Mutating a minibinder against ribonuclease VapC

The target is ribonuclease VapC from Thermococcaceae, possibly a single domain of it: MGGVAVVDTNVLLYSVNRSSERYEEARDIINSLDRIVLPTIVVYEFVWNLAVAGASPQEAERTLSKILLNERVALADDRGYLLSAFELFGNLGLKHYNDSVILAIAKEVGTLASYDKKLRNRARKVGIKTIPEVLE

The starting minibinder: QEETPEEAAEFAEILAKALEQSEGDPLMQRLLRKQGAATPAERRASLQSMMRSPDNFFGPEEEEQQ

The two are predicted to dock like this:
Amino acid sequence: MGGVAVVDTNVLLYSVNRSSERYEEARDIINSLDRIVLPTIVVYEFVWNLAVAGASPQEAERTLSKILLNERVALADDRGYLLSAFELFGNLGLKHYNDSVILAIAKEVGTLASYDKKLRNRARKVGIKTIPEVLE
Amino acid sequence: QEETPEEAAEFAEILAKALEQSEGDPLMQRLLRKQGAATPAERRASLQSMMRSPDNFFGPEEEEQQ
Repeated sequence: MGGVAVVDTNVLLYSVNRSSERYEEARDIINSLDRIVLPTIVVYEFVWNLAVAGASPQEAERTLSKILLNERVALADDRGYLLSAFELFGNLGLKHYNDSVILAIAKEVGTLASYDKKLRNRARKVGIKTIPEVLE
Repeated sequence: QEETPEEAAEFAEILAKALEQSEGDPLMQRLLRKQGAATPAERRASLQSMMRSPDNFFGPEEEEQQ
């Protein structure tokens, strides 16, 4: 057991949904980490996706509380990365801003847990380790 | 049980944003589209299954009592 990673939205979503195809792997990833770094922007996206699942505000609050109260979870302060994220765009447009903030934080942490193929490719190009190491 | 037209339109907007955010994860996009095609009752059942897992977020699969 060990390591620190920024965990992106989809890893969280799989890890809380027993019916999802990646539930077991995402839970194993979460359980393997000593410290889970959550950018605030990931939290916003997570709550948005709970709305897709039909959660009420009360249900969303309960789910988020369990995550944020976990002793291994650390909320990142996105404010320090709002401008530096622009250095990570390459040729991409502004719709990728949120992912670029996630990458800016992950560049400092060193590791990103993500199932998003594009985000993982961007991360590796700037020296961020991705987990799982290989997507099936 | 049935959504109003206004509720359906609002949900469609919520779903569209979520799909855009998961553009690079085809499995998540498939899950989101399945949720979007589900009735409110079906979405409720899936959510209830998730909420019944008292320790599954960040611990062992068994109960978290230590």

All structures and binding effects here are model predictions, and experiments might show otherwise.

1. The first mutant changes E to K at position 23 and R to A at 44, and is expected to be a far weaker binder than the start. Binder E23 originally pairs with target K95 and K118, and binder R44 with target E59. Reversing one charge and deleting the other plausibly explains why the model cannot place the mutant reliably.

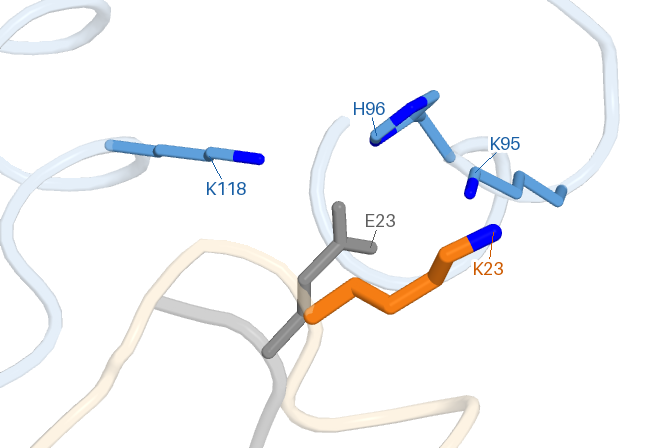
E to K at 23 near target K95 and K118, overlaid on the earlier pose, with the old side chain gray, the new one orange and target residues blue. Throughout, dashed lines are the polar contacts of just the one model drawn; the text counts only contacts that most of the models share.

2. E to I at position 23 with D to I at 25 is expected to hurt badly. In this binder loop, D25 hydrogen bonds to target N10 and Y14. Isoleucine can replace neither those bonds nor the salt bridges at 23, and no dependable pose emerges.

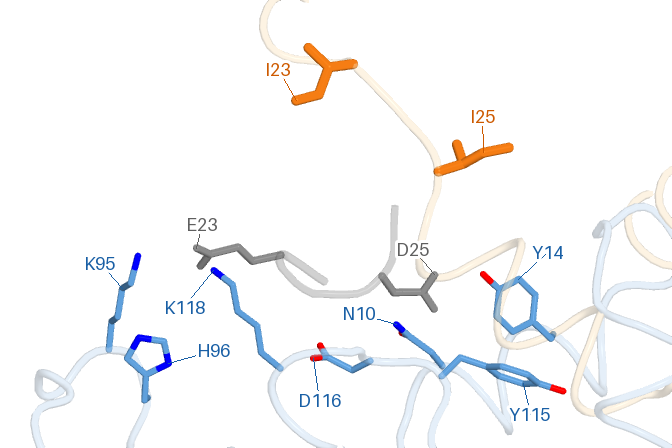
E to I at 23 and D to I at 25, overlaid on the earlier pose near target N10, Y14 and K95.

3. K to R at position 17, L to Q at 31 and P to A at 54 together outperform the start in silico, giving a new incumbent. Binder R17 stays against target W48, while Q31 settles onto target S20, which leucine only grazed. Removing proline may steady the binder's third helix, where S53 now meets target V16 and R27, but the credit is shared.

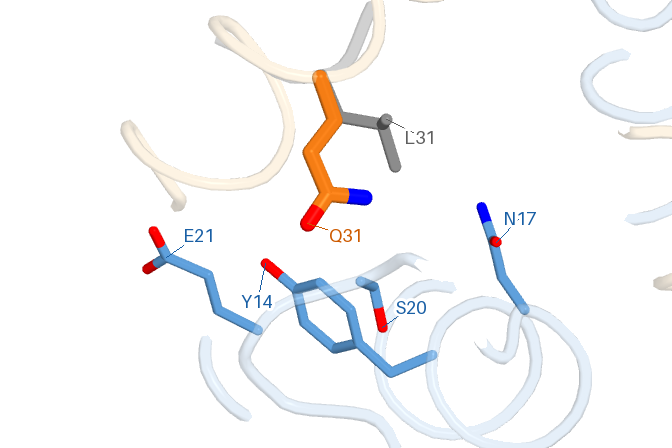
L to Q at 31, beside target N17 and S20.

4. With I to L at position 14 and S to V at 46, the mutant is expected to be a much stronger binder and becomes the incumbent. Binder L14 keeps target W48 and A51 but releases V52, and position 46 still only brushes target N17. Those contacts hardly explain the gain. New hydrogen bonds elsewhere may contribute, from binder Q48 to target E59 and binder S53 to target Y23 and R27.

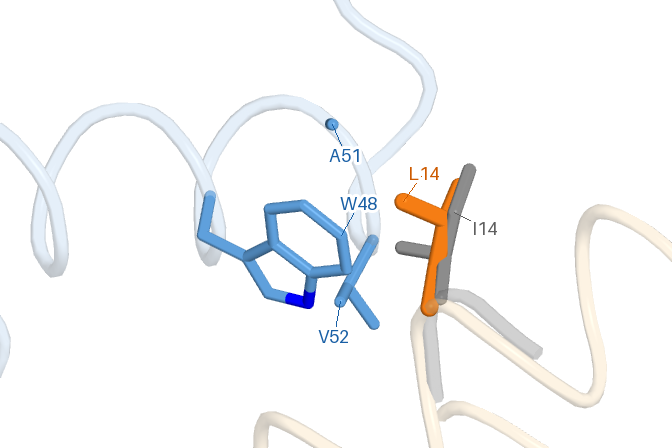
I to L at 14, with target W48, A51 and V52.

5. A to L at position 54 plus F to W at 58 underperforms in silico. The leucine reaches beyond target V16 to T63, K66 and I67. Tryptophan, though, gives up phenylalanine's contacts with target L12, V16 and I67 and its backbone hydrogen bond to N70. This greasy patch may lack room for both larger side chains.

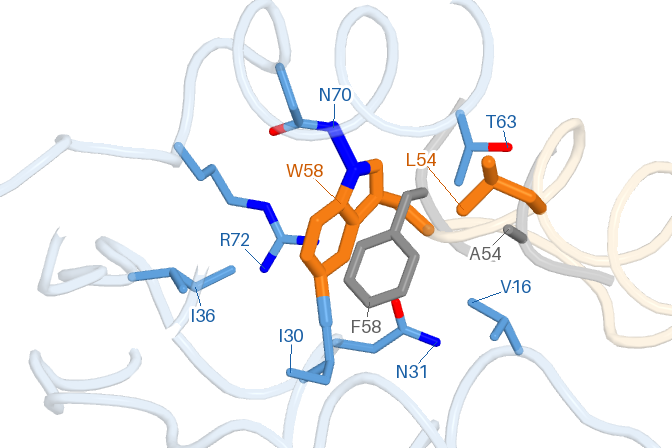
A to L at 54 and F to W at 58 near target V16, I30 and N70, with the old binder overlaid on the new pose.

6. A far weaker binder is expected from L to V at position 14 and D to E at 25. The pose becomes uncertain. Valine may be a poorer fit against target W48 and A51, and the longer glutamate may misalign the hydrogen bonds to target N10 and Y14.

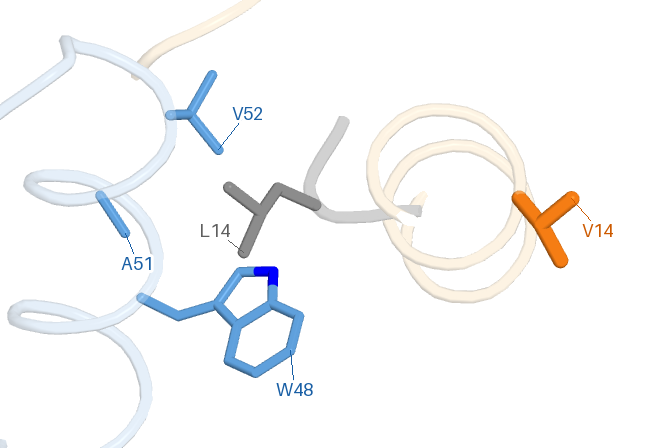
L to V at 14, overlaid on the earlier pose beside target W48 and A51.

7. Q to W at position 21 and L to F at 47 are expected to hurt considerably. Both rings touch more of the target: tryptophan adds W48 to E45, and phenylalanine adds L50 and E59 to A53 and A55. Yet hydrogen bonds to target N10, Y23 and E59 vanish elsewhere, so the bulk may be shifting the binder.

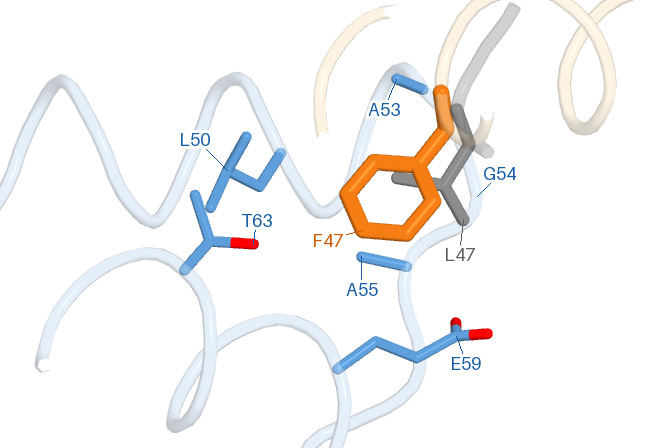
L to F at 47, among target L50, A53, A55 and E59.

8. Changing G to A at position 24 and A to L at 54 underperforms heavily in silico, leaving no trustworthy pose. In the incumbent, the backbone of G24 hydrogen bonds to target D116 and K117, and may need a shape that glycine adopts most easily. Leucine at 54, facing target V16, also featured in mutant 5, so either could be responsible.

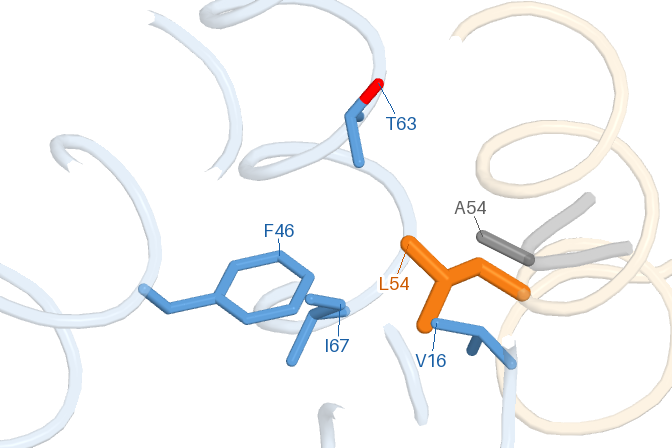
A to L at 54, near target V16, T63 and I67.

9. This mutant takes E to R at position 23, G to R at 24 and L to N at 27, and is expected to bind far more weakly. Binder R24 forms salt bridges with target D99 and D116 but loses glycine's backbone bonds. Position 23 abandons target K95, and the small, polar N27 only skims target Y14, E21 and R22. The new charge pairs apparently cannot cover these losses.

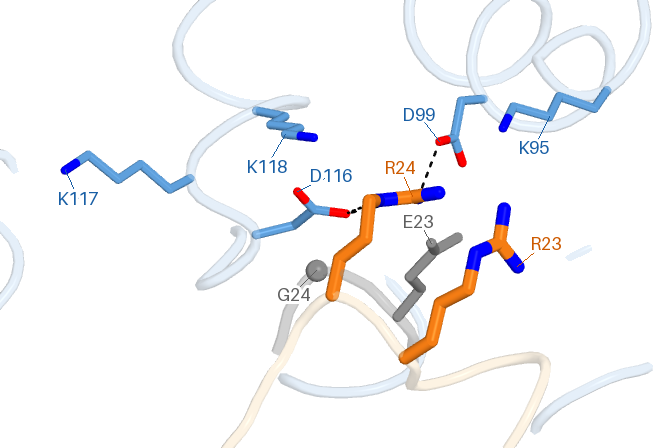
E to R at 23 and G to R at 24, with target K95, D99 and D116.

10. G to R at position 24, L to Y at 27 and M to A at 50 underperform by a wide margin in silico. The model finds no settled placement. Besides losing the glycine, the binder puts a large ring where leucine fits against target Y14, E21 and R22, and trims away the methionine covering target V16 and N17.

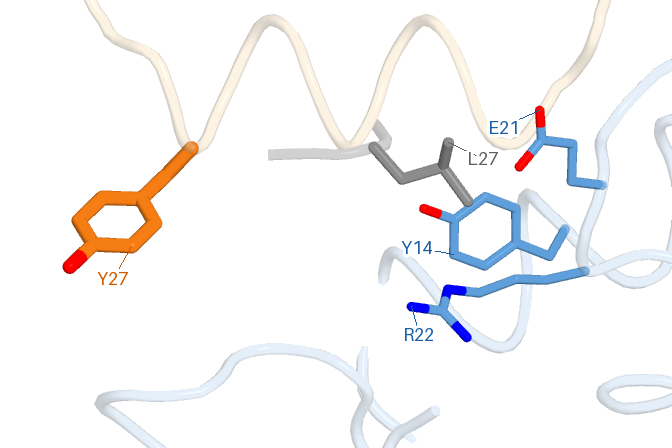
L to Y at 27, overlaid on the earlier pose by target Y14, E21 and R22.

11. R to F at position 17 with G to D at 24 is expected to hurt severely. Phenylalanine still rests on target W48. Aspartate keeps the backbone bond to target K117 but loses the one to D116 and sits close to that residue's negative charge. Repulsion may add to a general cost of replacing glycine.

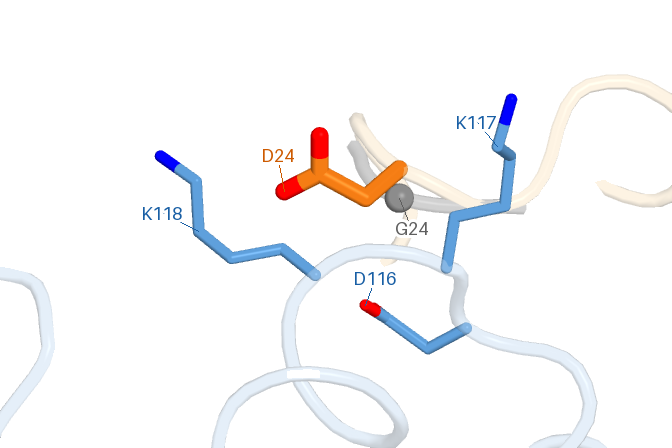
G to D at 24, next to target D116, K117 and K118.

12. A weaker binder is expected from F to Y at position 11, L to V at 27 and Q to R at 35. Tyrosine stays on target V52, arginine now leans on it too, and valine keeps leucine's partners. Binder Q48 loses its bond to target E59, but the contacts offer no clear explanation.

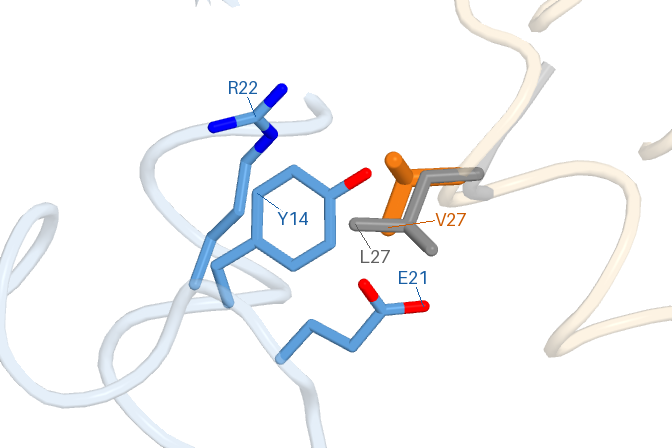
L to V at 27, against target Y14, E21 and R22.

13. R to Y at position 17 and S to Q at 22 underperform in silico. Target W48 accepts the tyrosine as a neighbor, but glutamine fails to keep serine's hydrogen bond to target N10. Nearby, binder E23 loses target K95 and binder L27 loses target Y14, suggesting a disturbed loop.

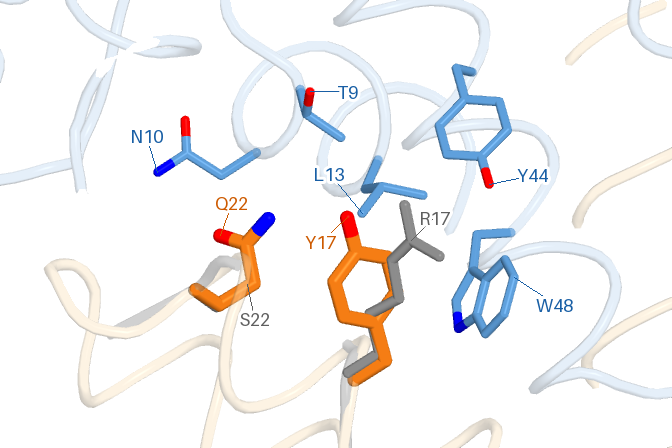
R to Y at 17 and S to Q at 22, with target N10 and W48.

14. A to K at position 8 and Q to M at 35 are expected to help, and this mutant takes over as incumbent. Position 8 makes no lasting contact, and 35 remains at the fringe of target V52 and A53, so the effect is probably indirect. Binder D25 gains a salt bridge to target R22, and binder Q31 a hydrogen bond to target S20. The links from binder S22, E23 and Q48 to target N10, K95 and E59 disappear, so they seem dispensable.

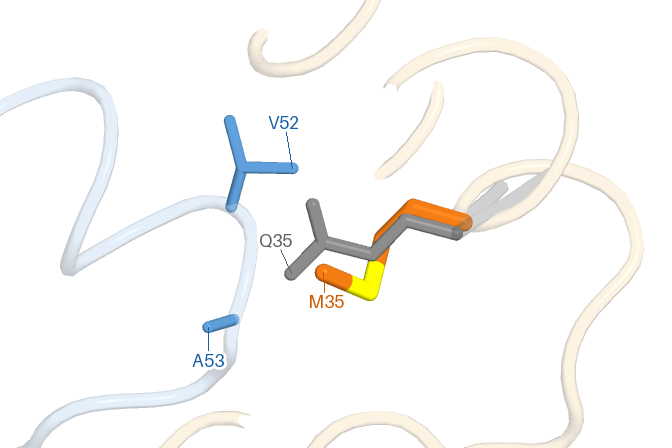
Q to M at 35, near target V52 and A53.

15. Pairing D to E at position 25 with L to R at 27 is expected to give a much weaker binder. Glutamate keeps target Y14 and R22 but no longer hydrogen bonds to N10. Arginine pairs with target E21, yet leaves Y14 and approaches the positive R22. Leucine may suit this mixed-charge patch because it is neutral.

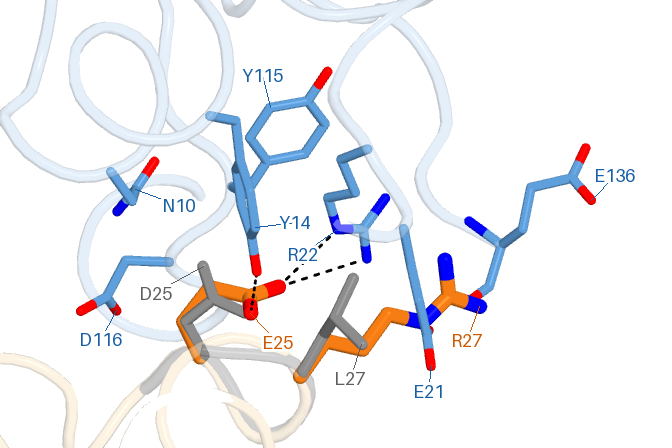
D to E at 25 and L to R at 27, with target N10, Y14, E21 and R22.

16. G to P at position 24, R to H at 43 and F to Y at 57 underperform sharply in silico, with no reliable pose. Proline restricts the loop and lacks a backbone NH, which could break the bond to target K117. The other mutations alter side chains resting on target A53 and around target I30, so the cause stays open.

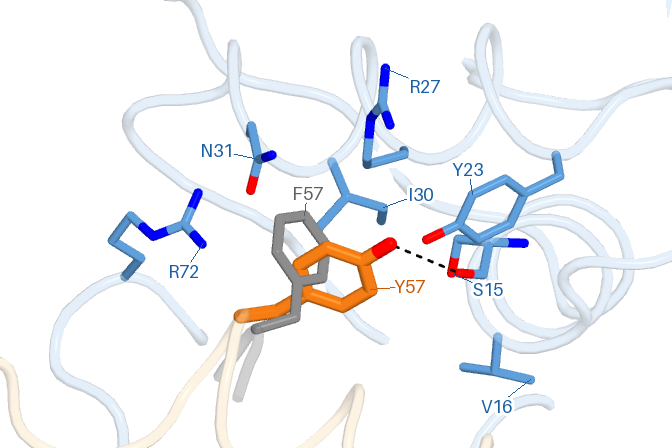
F to Y at 57, near target S15, R27, I30 and N31.

17. L to M at position 27, R to Y at 30 and M to Q at 51 are expected to hurt a great deal. Methionine keeps leucine's partners, but position 30 loses its faint touch on target E21, and 51 loosens from target E59. Binder D25 also loses target R22, and binder S53 its bonds to target Y23 and R27, hinting at a wider shift.

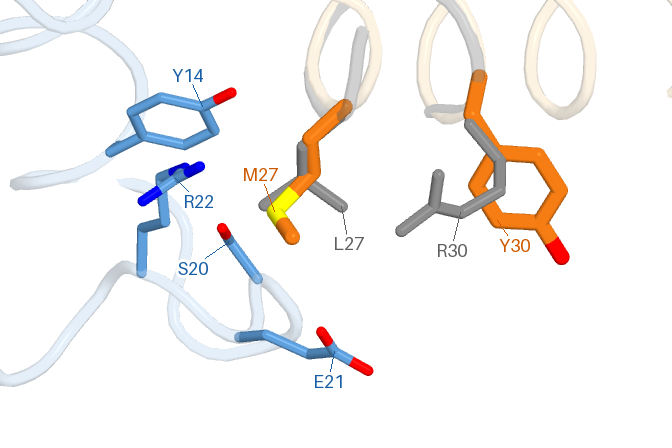
L to M at 27 and R to Y at 30, by target Y14, E21 and R22.

18. Reverting R to K at position 17 and Q to L at 31 performs about the same in silico, and the incumbent stays. Lysine still lies on target W48, while leucine trades the hydrogen bond to target S20 for contact with Y14. This hints, without proving it, that P to A at 54 mattered most in mutant 3.

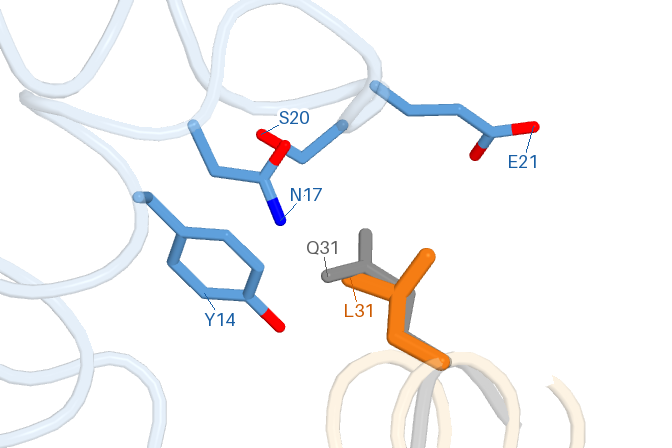
Q to L at 31, beside target Y14 and S20.

The best design is mutant 14, which also carries the mutations of mutants 3 and 4. It has a confidently modelled interface and is expected to bind far more strongly than the start: QEETPEEKAEFAELLARALEQSEGDPLMQRQLRKMGAATPAERRAVLQSMMRSADNFFGPEEEEQQ

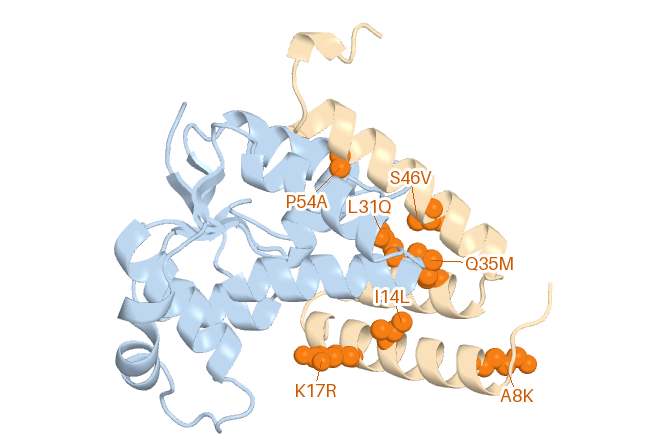
The final complex, with the target pale blue, the binder pale orange and the mutated side chains as orange spheres.

The predictions favor a binder loop with glycine at 24, bonded to the backbone of target K117, and a short acid at 25 reaching target N10, Y14 and R22. Next to it, binder L27 and M28 provide nonpolar cover for target Y14. Every mutant altering 24, 25 or 27 fares worse, though always with other mutations present.

On the first helix, the favored design sets F11 against target V52 and L14 against target W48 and A51, with lysine or arginine at 17. On the third, binder R44 pairs with target E59, D55 with target K66, and S53 with target Y23 and R27. Binder L47 covers target A53 and A55, while M50, a small A54, F57 and F58 spread over the patch around target V16 and I30.

The predictions argue against replacing the loop glycine, placing a charge beside a like one, or adding bulk at 21, 47, 54 and 58 merely to touch more of the target.